Substitutions in a minibinder against a Thermus aquaticus universal stress protein

The binder covers a mostly helical surface on its target, the universal stress protein in the QAH/OAS sulfhydrylase 3' region of Thermus aquaticus. Aromatic and aliphatic side chains form one end of this surface, and arginines cluster at the other.

Target sequence: MFKTILLAYDGSDHAKRAAAVAKAEAQAHGARLLVVHAYEPVPDYLGEPFFEEALKRRLERAEKVRAEAMALTGVPREDALLLQGRPAEAILQAAIGEKADLIVMGTRGLGAVGSLFLGSQSQKVVAEAPCPVLLVR

Starting binder, 83 residues: GTEDRIYTDDEGNEWFVRVIDLDSDIIPVIVGPADSPAPNFHVFRLDVNTGEITLIEDNDDEEEEEEARPVAEDVLREIIASR

Backbone model:
């Protein structure tokens, strides 16, 4: 049924459970599993030398998150995309560009507001996705 | 608005402080050790209206954040007093 499954992964506990689900679904359907991790851009207003250092920190963290997702899912590096941008926008653009027919993601990400049922990025993905979204608690 | 200064805390430690957009209601502030601020800086979001201070950029060192946060608190207090 599914041919291309996109896992949105940010390293949160919800994302780790989503990775396990996405892997199982990809195996069950013989689908391609694509992993996307988005990291937000550094604000321009920081100025140097702080802008360059903040970017370095974000890239180092993002590479670790990608490596973790690859270990959890078994996907090759070419199928683990590291994208700069707001998470929901990056996830949606990747889903469109890769013609994903299922998005798998956690209900909340890192730094989520504890009182919300869904994180703000998850809400935006659900509202705008070009395909079904499987939310994992 | 951007303003740089050296701040001395109650323990005598010196801090580099960069206040971004001093006239705004939401003010990002960079705080790092004065002698080498770039490797070990934090960015705090100061909300002038609510008094809330939120960490928005860290260096993964909880002890250094605890030392830097009071500096951001004093900066917010000074901004409020100056208005």
């Amino acid at each position: 049924m599914f041919k291309t499954i996109l896992l949105a992964y940010d390293g949160s506990d919800h994302a780790k459970r989503a990775a396990a689900v996405a892997k199982a679904e990809a195996q069950a359907h013989g689908a391609r599993l694509l992993v996307v991790h988005a990291y937000e851009p550094v604000p321009d207003y920081l100025g140097e030398p702080f802008f360059e250092e903040a970017l370095k920190r974000r890239l180092e963290r993002a590479e670790k998150v990608r490596a973790e997702a690859m270990a959890l899912t078994g996907v090759p590096r070419e199928d683990a995309l590291l994208l700069q941008g707001r998470p929901a926008e990056a996830i949606l653009q990747a889903a469109i560009g890769e013609k994903a027919d299922l998005i798998v993601m956690g209900t909340r990400g890192l730094g989520a507001v504890g009182s919300l049922f869904l994180g703000s990025q998850s809400q935006k993905v659900v509202a705008e996705a070009p395909c079904p979204v499987l939310l994992v608690r | 608005g951007t303003e740089d200064r050296i701040y001395t805390d109650d323990e005598g430690n010196e801090w580099f402080v960069r206040v971004i957009d001093l006239d705004s209601d939401i003010i990002p502030v960079i705080v790092g050790p004065a002698d080498s601020p770039a490797p070990n800086f934090h960015v705090f979001r100061l909300d002038v209206n609510t008094g809330e201070i939120t960490l928005i950029e860290d260096n993964d060192d909880e002890e250094e954040e605890e030392e830097a946060r009071p500096v951001a608190e004093d900066v917010l207090r000074e901004i409020i007093a100056s208005r």

Every structure and outcome here is a computed prediction, not a laboratory measurement. At the start, binder Phe16, Arg18, Ile20, Pro28, Ile30, Pro37, Ala38 and Val43 cover target Tyr45, Leu46, Pro49 and Phe50. Binder Phe41 lies across target Phe50, Glu53, Ala54 and Arg57, while binder Glu57, Asp58 and Asp60 meet target Arg57, Arg58 and Arg61. All substitutions are in the binder. Each step is compared with the working design, the best so far, and is carried forward only where stated.

Step 1. With Arg18 to Leu, Ile20 to Met, Ile30 to Lys and Ile56 to Asp, the design ranks far lower. No reliable pose emerges. Ile30 had rested on target Leu46 and Phe50, where a charge is plausibly costly, and leucine cannot replace Arg18's hydrogen bond to the target Leu46 backbone. Neither effect is isolated.

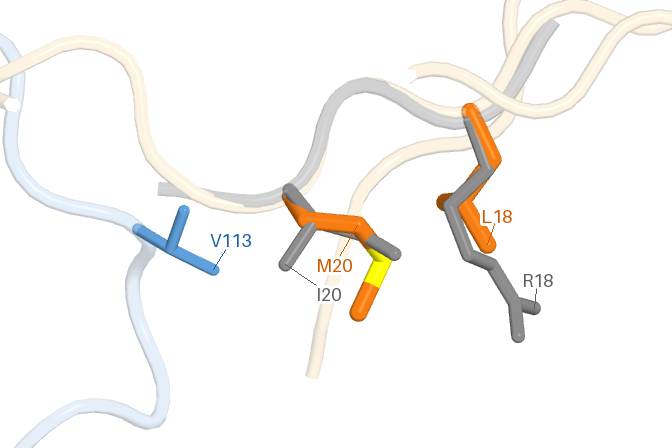
Arg18 to Leu and Ile20 to Met near target Val113, with the old binder laid onto the new pose (old side chains gray, new orange, target blue). Here and below, any dashes link polar atoms that lie close in one sampled model; only those that persist from model to model count as bonds in the text.

Step 2. Pro39 to Lys with Arg45 to Glu is predicted to be neutral. Loop position 39 loses its backbone hydrogen bond to target Arg57, and the new Glu45 only grazes target Tyr45. At target Arg61, binder Glu57 gains a salt bridge as Asp58 loses a backbone hydrogen bond, so gains may offset losses.

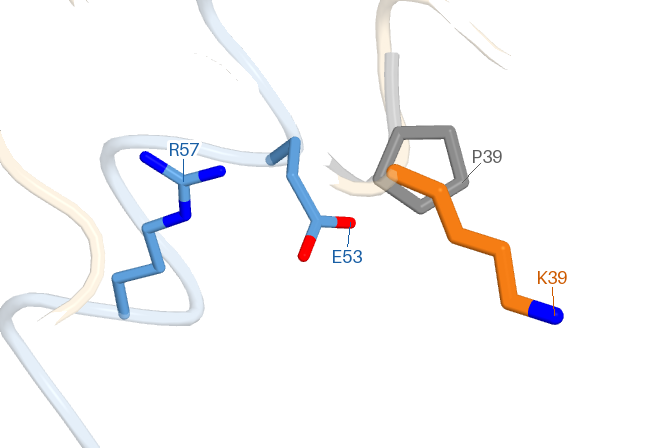
Pro39 to Lys, with target Glu53 and Arg57.

Step 3. Thr2 to Val, Ala38 to Val, Ile53 to Val and Asn59 to Ser are together predicted to weaken binding. Val38 reaches beyond target Pro49 to Phe50 and Glu53, Ser59 makes a backbone hydrogen bond to target Arg61, and positions 2 and 53 have no lasting target contact. These contacts do not explain the decline.

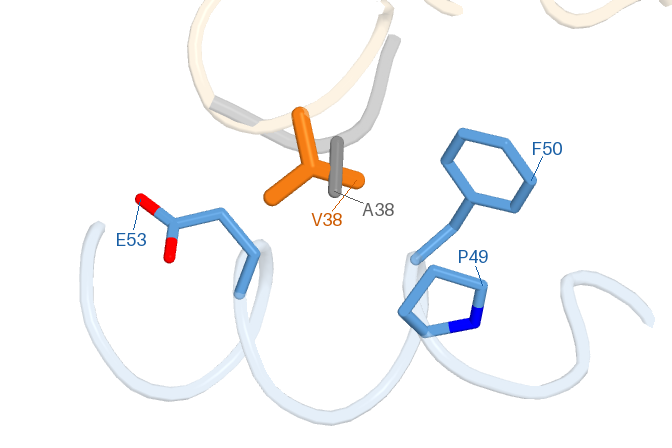
Ala38 to Val, with target Pro49, Phe50 and Glu53.

Step 4. After Ile30 to Trp, Pro39 to Arg, Phe41 to Glu and Glu57 to Trp, the design is predicted to bind far worse. Its placement becomes uncertain. Possible causes include crowding at position 30, a charge replacing the broadly packed Phe41 ring, and loss of Glu57's salt bridge to target Arg58.

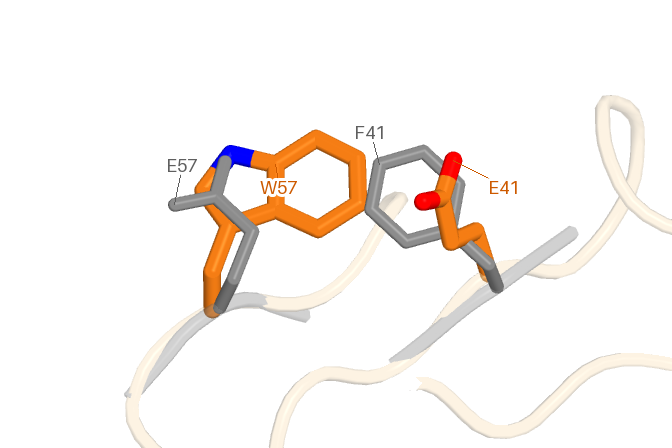
Phe41 to Glu and Glu57 to Trp, with the old binder laid onto the new pose and no target residue close enough to draw.

Step 5. Ile27 to Val with Ala38 to Val ranks about level. Strand position 27 stays out of the interface. Val38 again adds target Phe50 and Glu53, while binder Phe41 slips off target Ala54, perhaps a redistribution of packing with no net gain.

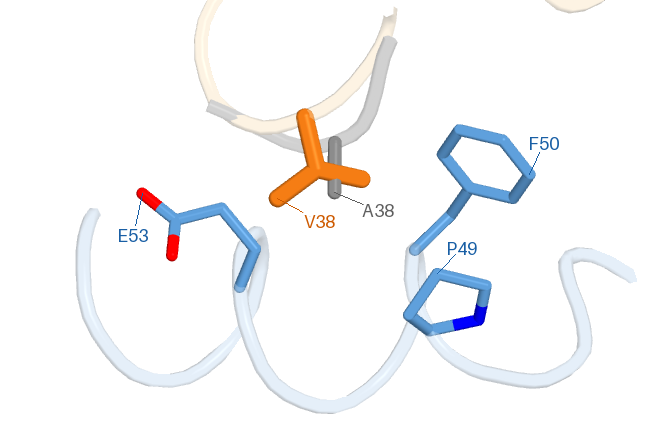
Ala38 to Val beside target Pro49, Phe50 and Glu53.

Step 6. Ile30 to Val and Ala38 to Val leave predicted binding essentially unchanged. One carbon shorter, Val30 keeps target Phe50 but loses Leu46, while Val38 spreads as before. A slightly smaller hydrophobic side chain seems acceptable at strand position 30.

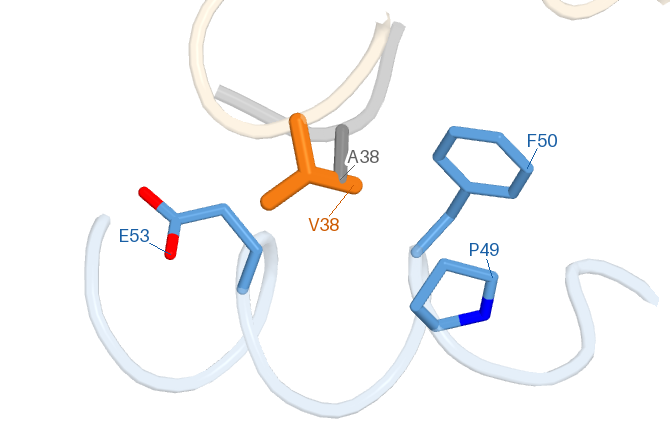
Ala38 to Val, shown with target Pro49, Phe50 and Glu53.

Step 7. The combination of Ala38 to Val, Asn59 to Ser and Asp60 to Gly is predicted to be neutral. Glycine gives up the salt bridge to target Arg61, but binder Glu57 forms one, possibly compensating. Since Val38 and Ser59 are tolerated here, the decline in step 3 may involve position 2 or 53.

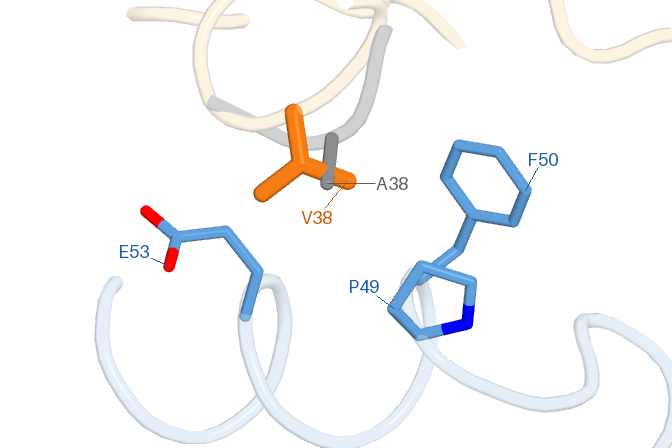
Target Pro49, Phe50 and Glu53 around the Ala38 to Val substitution.

Step 8. Arg18 to Leu, Pro28 to Leu, Ile30 to Trp and Asn40 to Asp are predicted to be strongly deleterious as a set. The binder cannot be placed with confidence. The first three are strand positions that had covered target Tyr45, Leu46 and Phe50, suggesting that extra hydrophobic bulk is no substitute for fit.

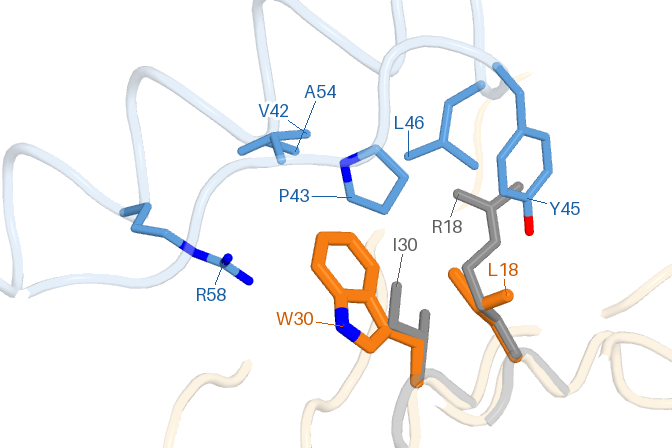
Ile30 to Trp and Arg18 to Leu, with the old binder laid onto the new pose, near target Val42, Pro43, Tyr45, Leu46, Ala54 and Arg58.

Step 9. The ranking holds steady after Glu3 to Ile, Pro39 to Lys, Glu66 to Ala and Leu76 to Ala. Lys39 keeps the backbone hydrogen bond to target Arg57, which needs no particular side chain. The other positions, in the first strand and the helix, do not engage the target.

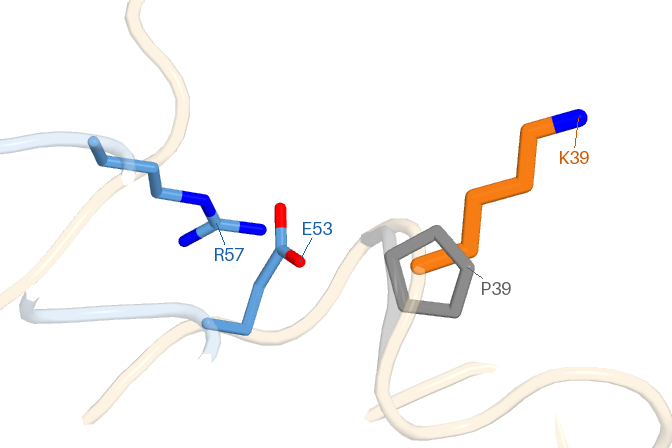
Pro39 to Lys beside target Glu53 and Arg57.

Step 10. Pro28 to Ala, Pro39 to Gly, Phe41 to Gln and Asn59 to Glu are predicted to weaken binding greatly. No dependable pose remains. Pro28 had touched target Tyr45, and Phe41 had spanned target Phe50 to Arg57. Lost nonpolar packing and a looser backbone without these prolines could both contribute.

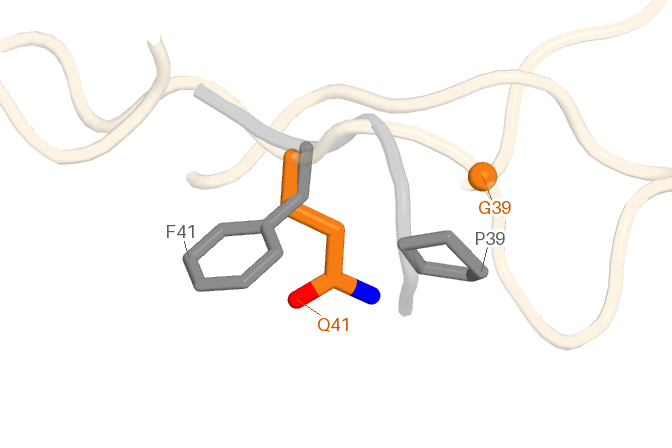
Phe41 to Gln and Pro39 to Gly, with the old binder laid onto the new pose and no target residue within drawing range.

Step 11. Pairing Ile30 to Val with Pro39 to Lys is predicted to be neutral. Val30 again retains target Phe50 and releases Leu46, and Lys39 holds the backbone hydrogen bond to target Arg57. The Leu46 contact from position 30 appears dispensable.

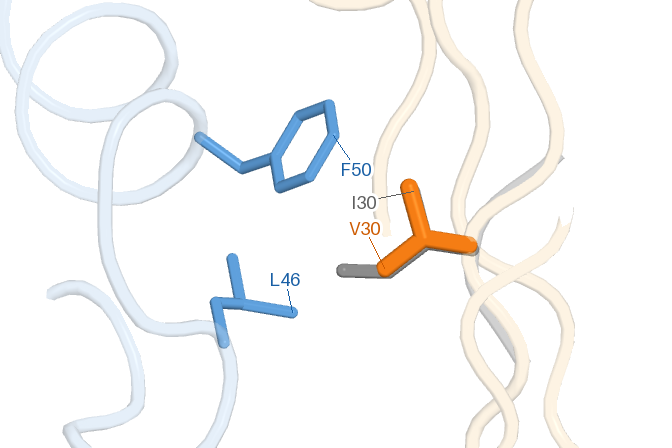
Ile30 to Val, with target Leu46 and Phe50.

Step 12. With Thr2 to Met and Pro39 to Lys, the design ranks about the same. Binder Phe41 loses its packing against target Glu53 and Ala54 and its backbone hydrogen bond to Arg57. Binder Asn59 and Asp60 gain backbone hydrogen bonds to that arginine, which may make up the difference.

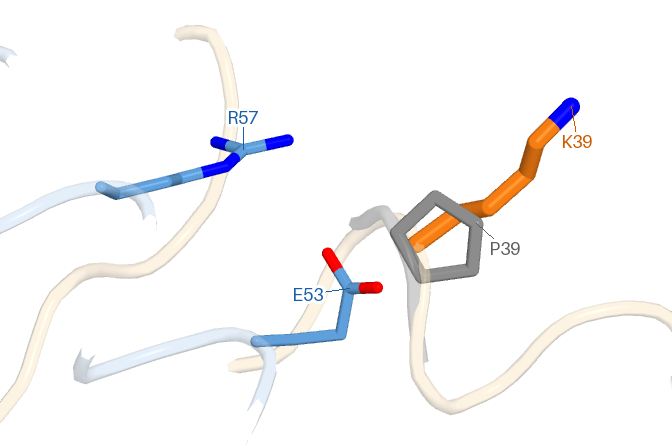
Target Glu53 and Arg57 near the Pro39 to Lys substitution.

Step 13. Ile27 to Val, Ala38 to Val and Asp60 to Gly make no clear difference to predicted binding. Position 60 loses its salt bridge to target Arg61, and binder Pro39 and Phe41 lose their hydrogen bonds to target Arg57. New contacts from binder Val38, Pro39 and Asn59 to target Glu53 may balance this.

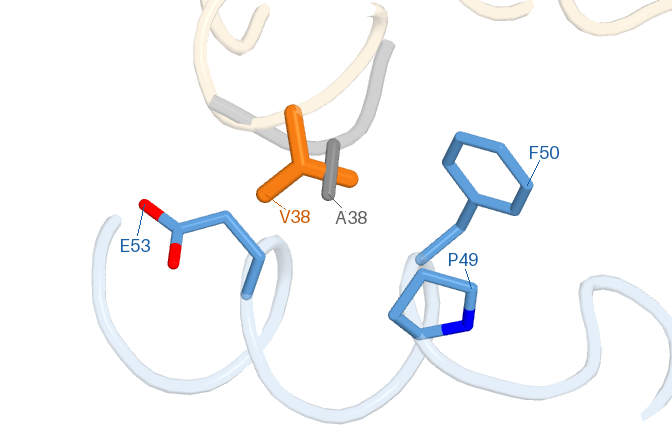
Ala38 to Val near target Pro49, Phe50 and Glu53.

Step 14. With Ala38 to Val, Arg45 to Glu, Glu65 to Asn and Glu67 to Arg, the binder is predicted to bind better and becomes the working design. On its strand, Glu45 hydrogen bonds to target Tyr45, where arginine had no stable contact. Val38 broadens its packing, binder Val43 reaches target Tyr45, and binder Ile56 reaches target Pro43, although binder Arg18 lets go of target Leu46 and Phe50. A carboxylate suits a tyrosine hydroxyl, but Glu45 and Val38 have each appeared in neutral steps. The gain may need both, or the helix substitutions outside the interface.

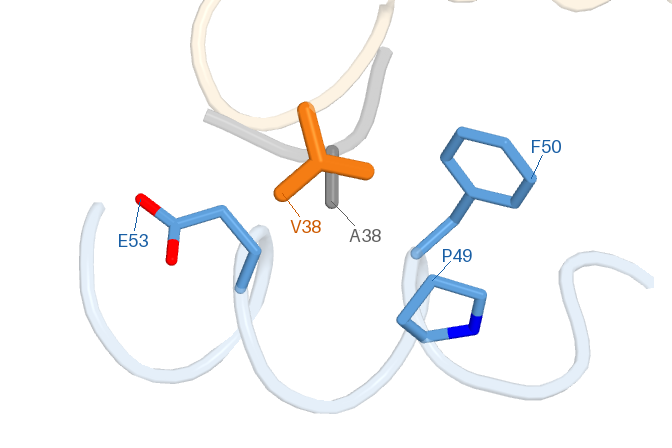
Ala38 to Val, with target Pro49, Phe50 and Glu53.

Step 15. Arg5 to Val, Phe41 to Tyr and Glu45 to Arg together rank far below the new working design. The pose is no longer trustworthy. The reversion removes Glu45's hydrogen bond to target Tyr45, yet earlier designs dock with Arg45. A poorly accommodated hydroxyl at position 41 is therefore a plausible cause, though an indirect effect of position 5 remains possible.

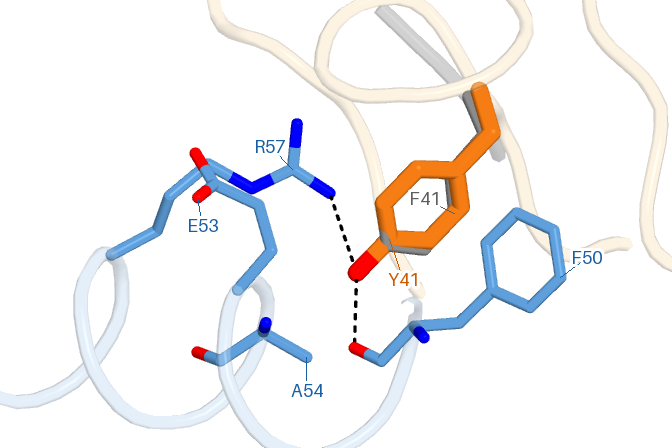
Phe41 to Tyr, with target Phe50, Glu53, Ala54 and Arg57.

Step 16. Thr2 to Met, Ser36 to Asp and Pro70 to Arg are predicted to be slightly beneficial, and all enter the working design. None contacts the target steadily, and some packing on target Glu53 and Arg61 is lost, so contacts do not account for the gain. Removing a proline from the binder's helix might help the fold.

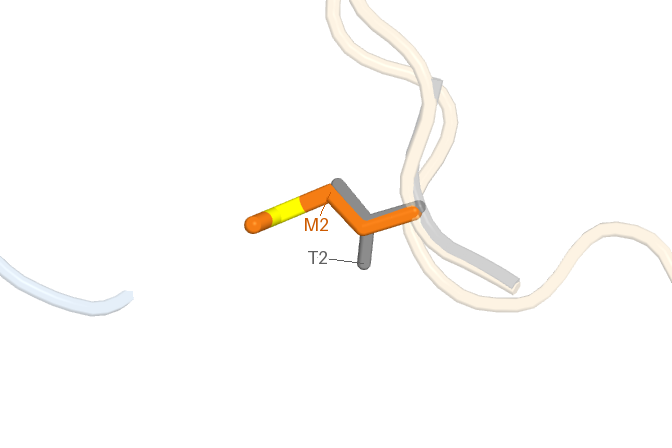
Thr2 to Met, with no target residue close enough to draw.

Step 17. Pro39 to Lys with Asp74 to Glu ranks slightly higher, and both are kept. Position 39 retains its backbone hydrogen bond to target Arg57, and helix position 74 stays outside the interface. Earlier steps containing Lys39 are neutral, and this small gain has no evident source in the contacts.

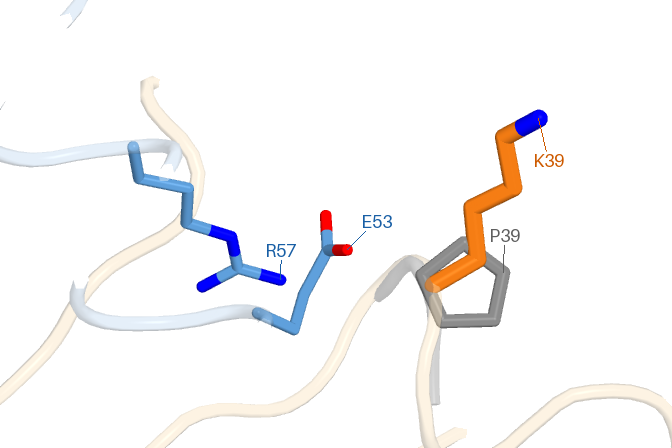
Pro39 to Lys, shown with target Glu53 and Arg57.

The best design overall comes from step 17 and carries Thr2 to Met, Ser36 to Asp, Ala38 to Val, Pro39 to Lys, Arg45 to Glu, Glu65 to Asn, Glu67 to Arg, Pro70 to Arg and Asp74 to Glu. It ranks far higher than the start, with moderate confidence in its predicted interface.

Final binder: GMEDRIYTDDEGNEWFVRVIDLDSDIIPVIVGPADDPVKNFHVFELDVNTGEITLIEDNDDEEENERARRVAEEVLREIIASR

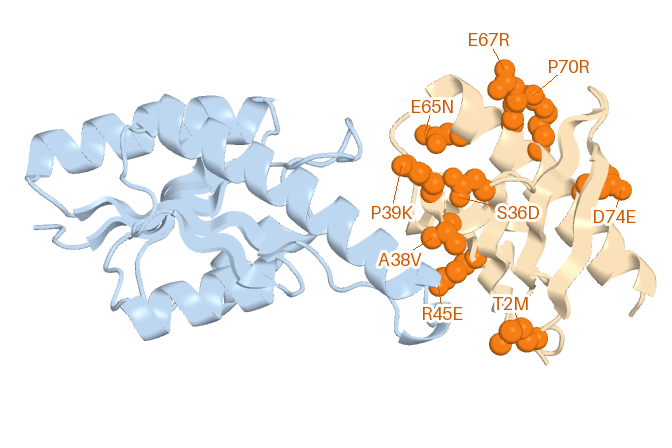
The whole final complex, with the target pale blue, the binder pale orange and side chains that differ from the start as orange spheres.

For this target, the predictions favor a fitted hydrophobic face, with binder Phe16, Ile20, Pro28, Ile30 and Val43 over target Tyr45, Leu46 and Phe50, and binder Ile56 against target Pro43. Valine also serves at position 30. They favor phenylalanine at position 41, since every set replacing it ranks far lower, though it is never changed alone. Binder Val38 over target Pro49, Phe50 and Glu53 and binder Glu45 beside target Tyr45 are favored only within a combination.

Target Arg57, Arg58 and Arg61 are met by backbone hydrogen bonds and the acidic binder loop of Glu57, Asp58 and Asp60. Asp60 appears replaceable, and position 39 accepts proline or lysine. The predictions disfavor sets that put charge or great bulk at binder position 30, or a more polar side chain, even tyrosine, at position 41.